# Substitutions in a minibinder against a nuclear transport factor 2 family protein

Our target is a nuclear transport factor 2 family protein from Actinomycetes.

Target sequence: MPAAGVRRVADQYVTLMRAGRLDALDALMAPDVVRVAPLETGGDPVERRGTAQIVANADRLLADVEINAVDVDPPLLDDDRFAVRFRFDQTHTPTGARSSTTKLSLYTVTDGLISREEVFYYDAPQAVST

Starting binder sequence: MKEEEKIKERLEYLIKKGPGLKEYIDGSEELFEEAMELEDPKEKLLLAIIIARAFQEYVERYRRR

The two are predicted to dock like this:
Amino acid sequence: MPAAGVRRVADQYVTLMRAGRLDALDALMAPDVVRVAPLETGGDPVERRGTAQIVANADRLLADVEINAVDVDPPLLDDDRFAVRFRFDQTHTPTGARSSTTKLSLYTVTDGLISREEVFYYDAPQAVST
Amino acid sequence: MKEEEKIKERLEYLIKKGPGLKEYIDGSEELFEEAMELEDPKEKLLLAIIIARAFQEYVERYRRR
Repeated sequence: MPAAGVRRVADQYVTLMRAGRLDALDALMAPDVVRVAPLETGGDPVERRGTAQIVANADRLLADVEINAVDVDPPLLDDDRFAVRFRFDQTHTPTGARSSTTKLSLYTVTDGLISREEVFYYDAPQAVST
Repeated sequence: MKEEEKIKERLEYLIKKGPGLKEYIDGSEELFEEAMELEDPKEKLLLAIIIARAFQEYVERYRRR
């Protein structure tokens, strides 16, 4: 059974993601949030701590990418966690190459804020320079 | 046998067969969609994590360090 705060956070998160409001996600994040994700170029998972590091990495990765569409599944909730599957349709702007990325993100909620995100890919993502 | 356990067994079988990456991706996505049809939200979340984690491990093994 999910805690009531977890559903609120999950619903708000999905709403913002569906609206493309990546800039508004900080309000749902704990100051010391941890994001664990595989390198987009392959290799071991990389931890990033704090919204500043997470946003800076996202800005760098998206500098060369146009997001054409995002499909966000309804959240799967249990206890203090929720998971969301995403499908991104994107264009690498320097080359015009269009691709699709499917991932699952698992979130932990602490005191009404997202404290941890763990990212899993569903497809064989292409290497991305970092 | 519970539906969750059936899906886990099919995932294990898919991995054991060792298919090419395209075939694995297709099979893994099919199992994920079947998992999302379950009624129990705890089972859905657990399977989502298991399938996603297995996918990452399969791709990493396939690419070899």

Every structure and every effect of a substitution here comes from computational prediction, not from measurement.

## Round 1: Ile49Ala

With Ile49Ala, the binder is expected to bind much less tightly. Ile49, on the binder's third helix, rests against the target's Leu106. Alanine leaves no reliable bound arrangement to inspect, but we can infer that a methyl group is too little to fill this spot.

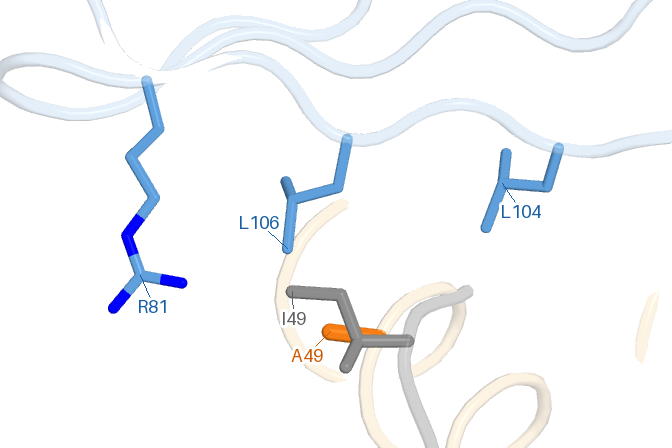
Ile49Ala near Arg81, Leu104 and Leu106, with the old side chain gray, the new one orange and these target residues blue. Each close-up shows one of several predicted models, with close polar atoms joined by dashes; a bond that most other predictions lack is treated as absent in the text.

## Round 2: Leu45Val

For Leu45Val, the prediction is weakened binding. One turn earlier on the same helix, Leu45 touches the target's strand residues Leu76, Asp78 and Ala83. The variant cannot be placed with confidence, perhaps because valine lacks leucine's reach.

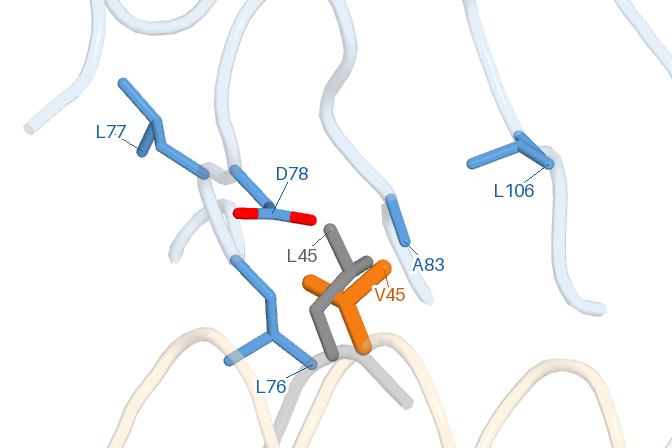
Leu45Val beside the target's Leu76, Asp78 and Ala83.

## Round 3: Lys44Val

Lys44Val is predicted to make the design bind worse. Both side chains meet the target's Leu76, while the target's Tyr122 trades contact with binder Ala52 for Ile51. Valine suits helices less well than lysine, and it may shift how the third helix sits.

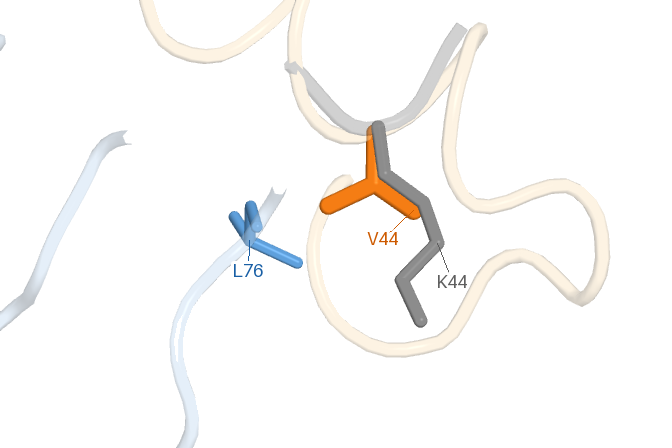
Lys44Val beside the target's Leu76.

## Round 4: Ile49Lys

The Ile49Lys variant's affinity is estimated to be far below that of the working design, still our starting sequence. A charge replaces the hydrocarbon facing the target's Leu106, and no dependable complex emerges. Burying that charge is probably costly.

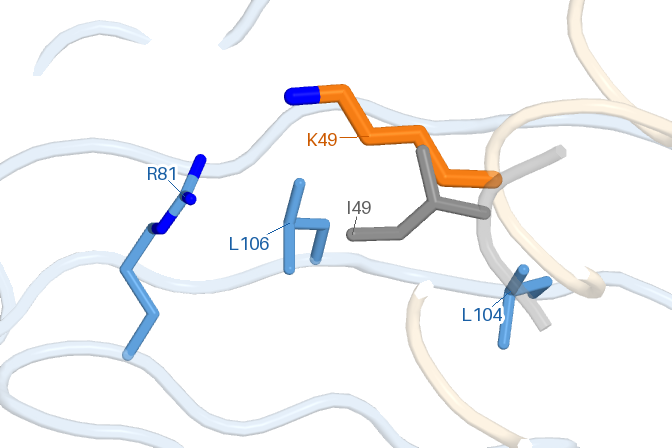
Ile49Lys near the target's Arg81, Leu104 and Leu106.

## Round 5: Phe32Tyr

With Phe32Tyr, we expect tighter binding, so it enters the working design. On the binder's second helix, phenylalanine lies against the target's Arg85 and Tyr122, and tyrosine keeps only Arg85. That arginine also switches its salt bridge from binder Glu33 to Glu29. The hydroxyl may suit this polar neighborhood, or the new pairing may be the benefit.

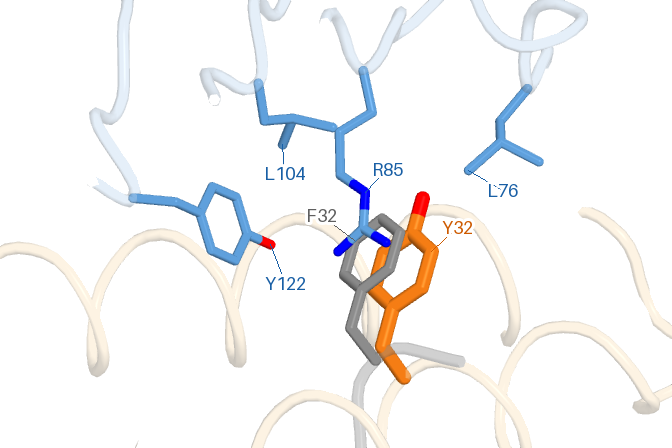
Phe32Tyr with the target's Arg85 and Tyr122.

## Round 6: Phe55Leu

For Phe55Leu, the prediction is improved binding, and we keep it. Phe55, on the third helix, touches the target's loop at Tyr122 and Asp123, whereas leucine touches just Tyr122. Binder Glu60 gains a hydrogen bond to the backbone of the target's Gly43, suggesting that the smaller side chain lets the helix settle better.

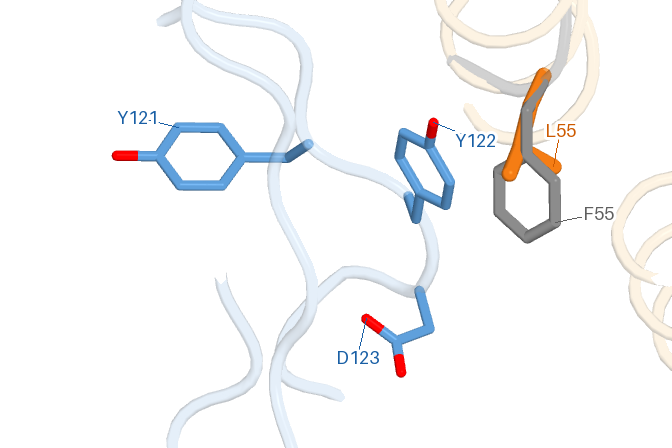
Phe55Leu beside the target's Tyr121, Tyr122 and Asp123.

## Round 7: Glu29Asp

Glu29Asp is modelled as making the design bind worse. The salt bridge to the target's Arg85 survives, but binder Leu45, Gln56 and Glu60 lose their respective contacts with the target's Asp78, Pro38 and Gly43. Holding the bridge with a shorter side chain may pull the binder out of position.

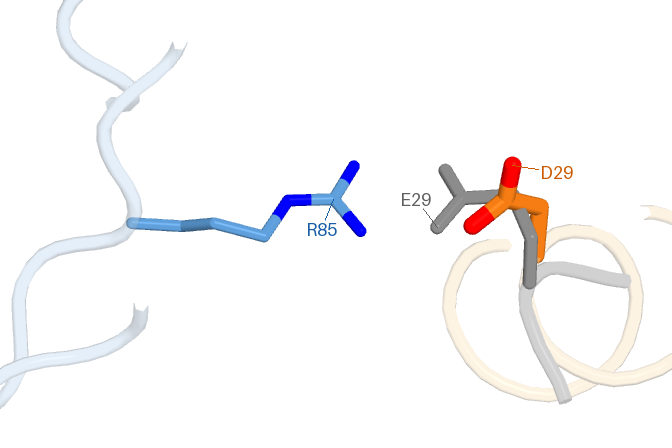
Glu29Asp with the target's Arg85.

## Round 8: Arg53Glu

The estimated affinity of Arg53Glu is lower than the working design's. Either residue on this third-helix site leans on the target's Phe120. Binder Gln56 and Glu60 now reach the target's Leu39, but the hydrogen bond to its Gly43 disappears. The target's Glu118 is nearby, so charge repulsion is a plausible cause.

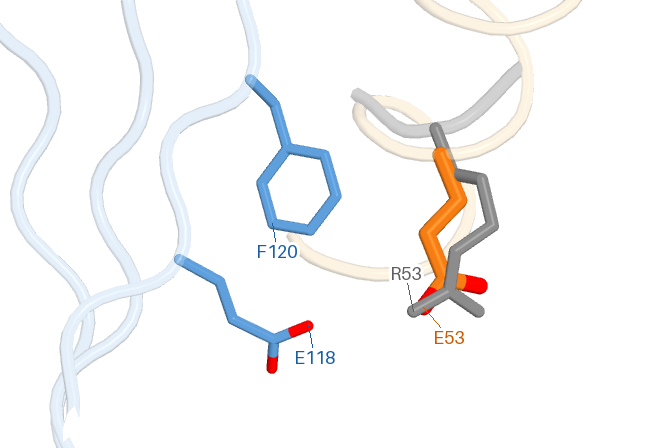
Arg53Glu near the target's Glu118 and Phe120.

## Round 9: Glu29Arg

With Glu29Arg, the binder is expected to hold on far less tightly. Its salt bridge moves from the target's Arg85 to Asp123, and binder Glu60 again loses its backbone hydrogen bond. Apparently, one salt bridge cannot simply stand in for another.

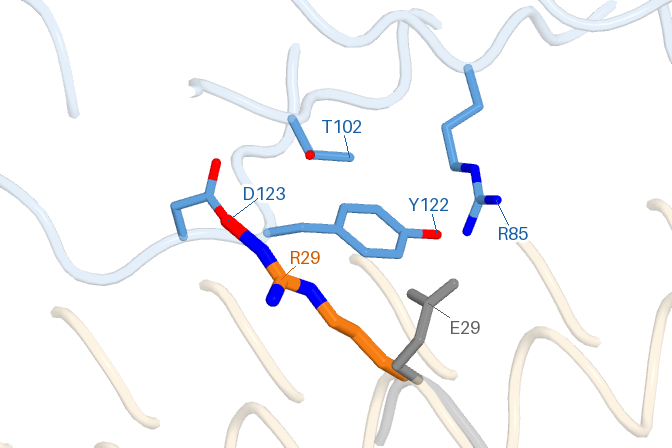
Glu29Arg with the target's Arg85 and Asp123.

## Round 10: Arg53Tyr

For Arg53Tyr, the prediction is greatly weakened binding. Tyrosine stays against the target's Phe120 and adds a hydrogen bond to its Glu118, yet binder Glu60 loses its bond to the target's Gly43. The rigid ring may force an adjustment that flexible arginine avoids.

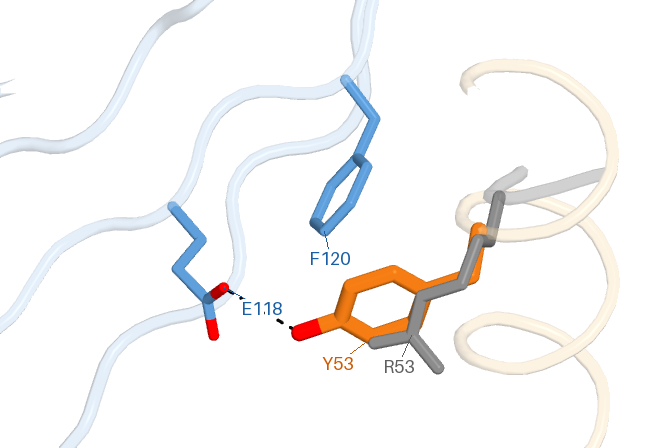
Arg53Tyr beside the target's Glu118 and Phe120.

## Round 11: Ile49Val

Ile49Val is predicted to make the design bind better, and it joins Phe32Tyr and Phe55Leu in the working design. Although a carbon smaller, valine retains the target's Leu106 and also meets Phe120. It probably permits a closer fit while supplying the nonpolar bulk that alanine lacks.

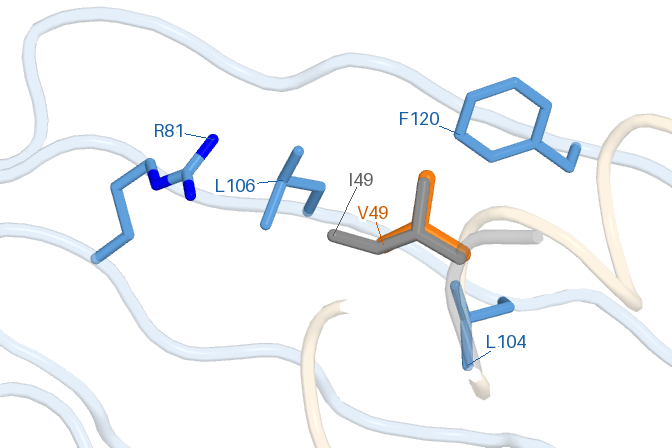
Ile49Val with the target's Leu104, Leu106 and Phe120.

## Round 12: Glu29Phe

The Glu29Phe variant's affinity is estimated to be much lower than the working design's. The ring gives up the bridge to the target's Arg85 and lies against its Thr102 and Tyr122. Binder Glu33 takes over the bridge, Lys44 touches the target's Leu76, and Arg63 bonds to the backbone of the target's Thr41. These gains seemingly cannot replace a well-placed glutamate.

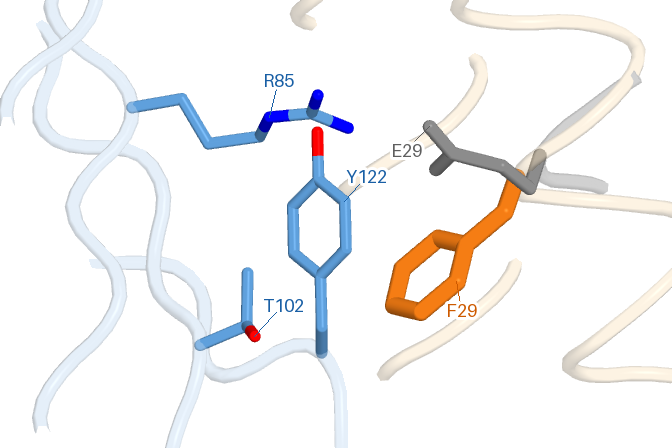
Glu29Phe near the target's Arg85, Thr102 and Tyr122.

## Round 13: Ile51Val

With Ile51Val, we expect looser binding. Neither residue at this third-helix position touches the target consistently, so the contacts do not explain the result.

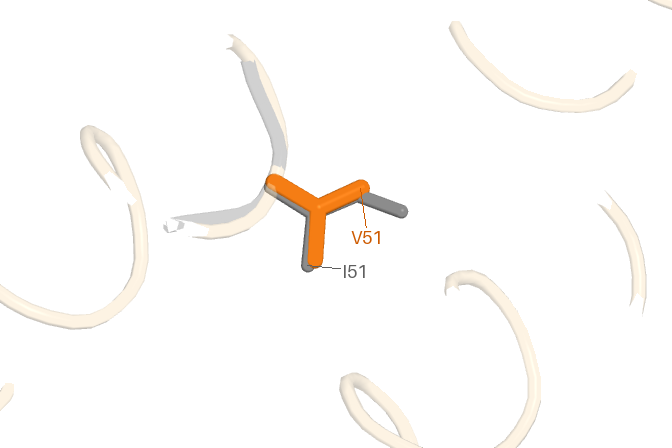
Ile51Val, with no target residue close enough to be drawn.

## Round 14: Met36Arg

For Met36Arg, on the second helix, the computed outcome is weaker binding. Both residues touch the target's Leu76. Binder Tyr32 gains a hydrogen bond to the target's Asp73, and binder Glu33 pairs with the target's Arg85 but also approaches the like-charged Asp73. Binder Glu60 lets go of the target's Gly42 and Gly43. Uncharged methionine is probably the better neighbor for a leucine.

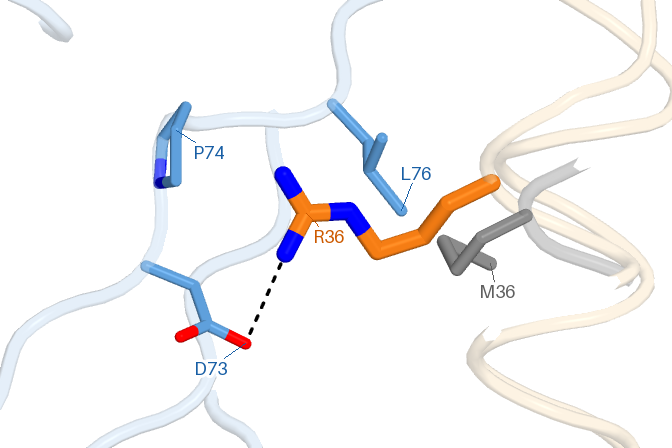
Met36Arg beside the target's Asp73, Pro74 and Leu76.

## Round 15: Val49Arg

Val49Arg is predicted to make the design bind far worse. Valine fits against the target's Leu106 and Phe120, while arginine yields no trustworthy placement. As with lysine, a long, charged side chain seems ill suited to this nonpolar patch.

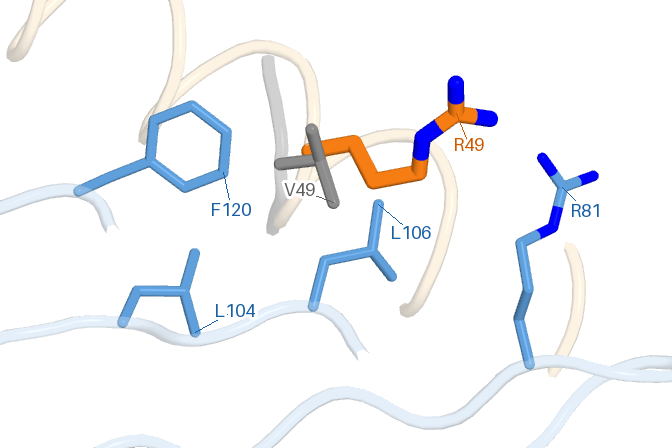
Val49Arg near the target's Arg81, Leu106 and Phe120.

## Round 16: Val49Phe

The estimated affinity of Val49Phe falls far below the working design's. Phenylalanine still touches the target's Leu106 and Phe120, and binder Lys44 picks up the target's Leu76. Being hydrophobic appears insufficient, as the ring is probably too large for a close fit.

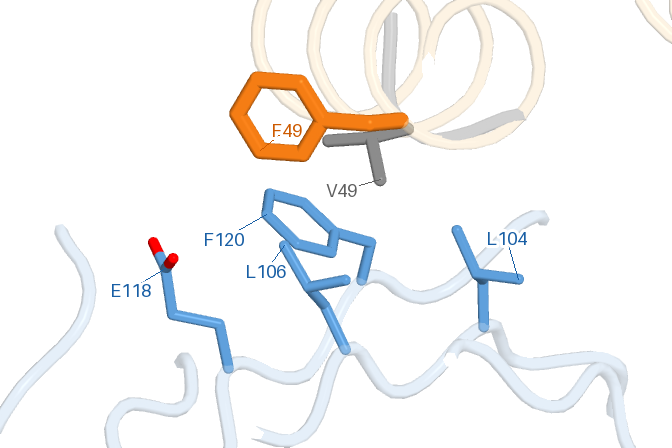
Val49Phe with the target's Leu104, Leu106 and Phe120.

## Round 17: Gln56Phe

With Gln56Phe, the binder is expected to bind less tightly. From the third helix, glutamine touches the target's Pro38 and Phe120 and hydrogen bonds to the backbone of its Tyr121. Phenylalanine keeps only Pro38, and binder Glu60 stops resting on the target's Gly42. Losing the amide's hydrogen bond is a likely cost.

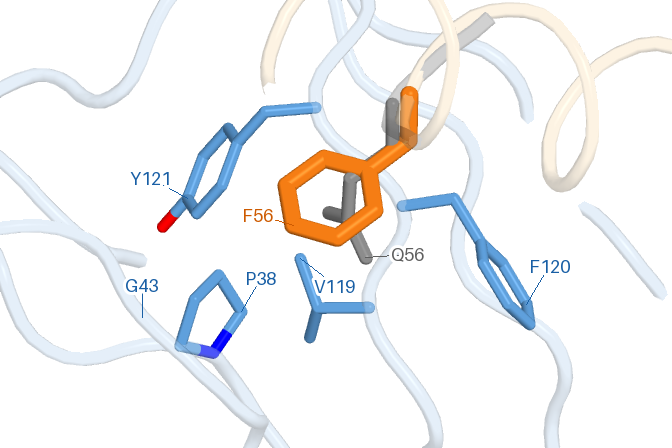
Gln56Phe near the target's Pro38, Phe120 and Tyr121.

## Round 18: Tyr32Trp

For Tyr32Trp, the prediction is weakened binding. Tryptophan maintains contact with the target's Arg85 and extends to its Leu104. That gain does not explain the decline, though the extra bulk or missing hydroxyl might.

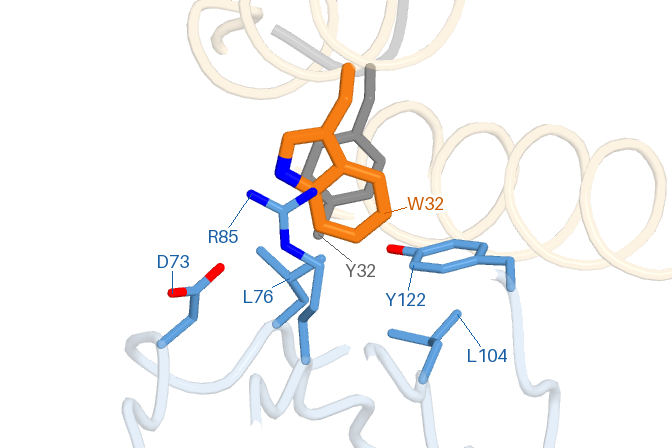
Tyr32Trp beside the target's Arg85 and Leu104.

## Phe32Tyr + Ile49Val + Phe55Leu

The best design overall carries Phe32Tyr + Ile49Val + Phe55Leu. It is predicted to bind far better than the start, with a confidently modelled interface.

Final binder sequence: MKEEEKIKERLEYLIKKGPGLKEYIDGSEELYEEAMELEDPKEKLLLAVIIARALQEYVERYRRR

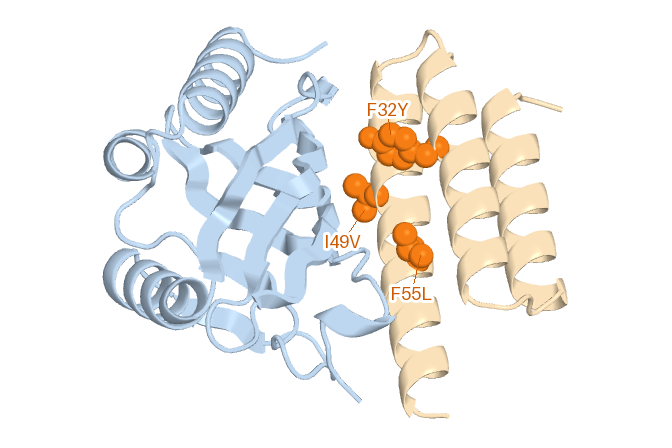
The whole final complex, with the target pale blue, the binder pale orange and the side chains that differ from the start as orange spheres.

So what does this target want? The predictions favor a third helix that lays modest nonpolar side chains across the target's strands and adjoining loop: leucine at 45, valine at 49 and leucine at 55, alongside the untested Ala52. Binder position 49 is especially demanding, with alanine, phenylalanine, lysine and arginine all strongly disfavored.

Around that core, they favor binder Glu29 and Tyr32 against the target's Arg85, and Met36 against its Leu76. They also favor binder Arg53, which in the final complex rests on the target's Phe120 and pairs with its Glu118, and binder Gln56, which bonds to the target's backbone.

Finally, the predictions argue against valine at binder positions 44, 45 and 51, against tryptophan at 32, and against aromatic rings in place of the polar residues at 29, 53 and 56. They also suggest preserving binder Glu60's hydrogen bond to the target's Gly43, since its loss repeatedly accompanies weaker predicted binding, even when new contacts form elsewhere.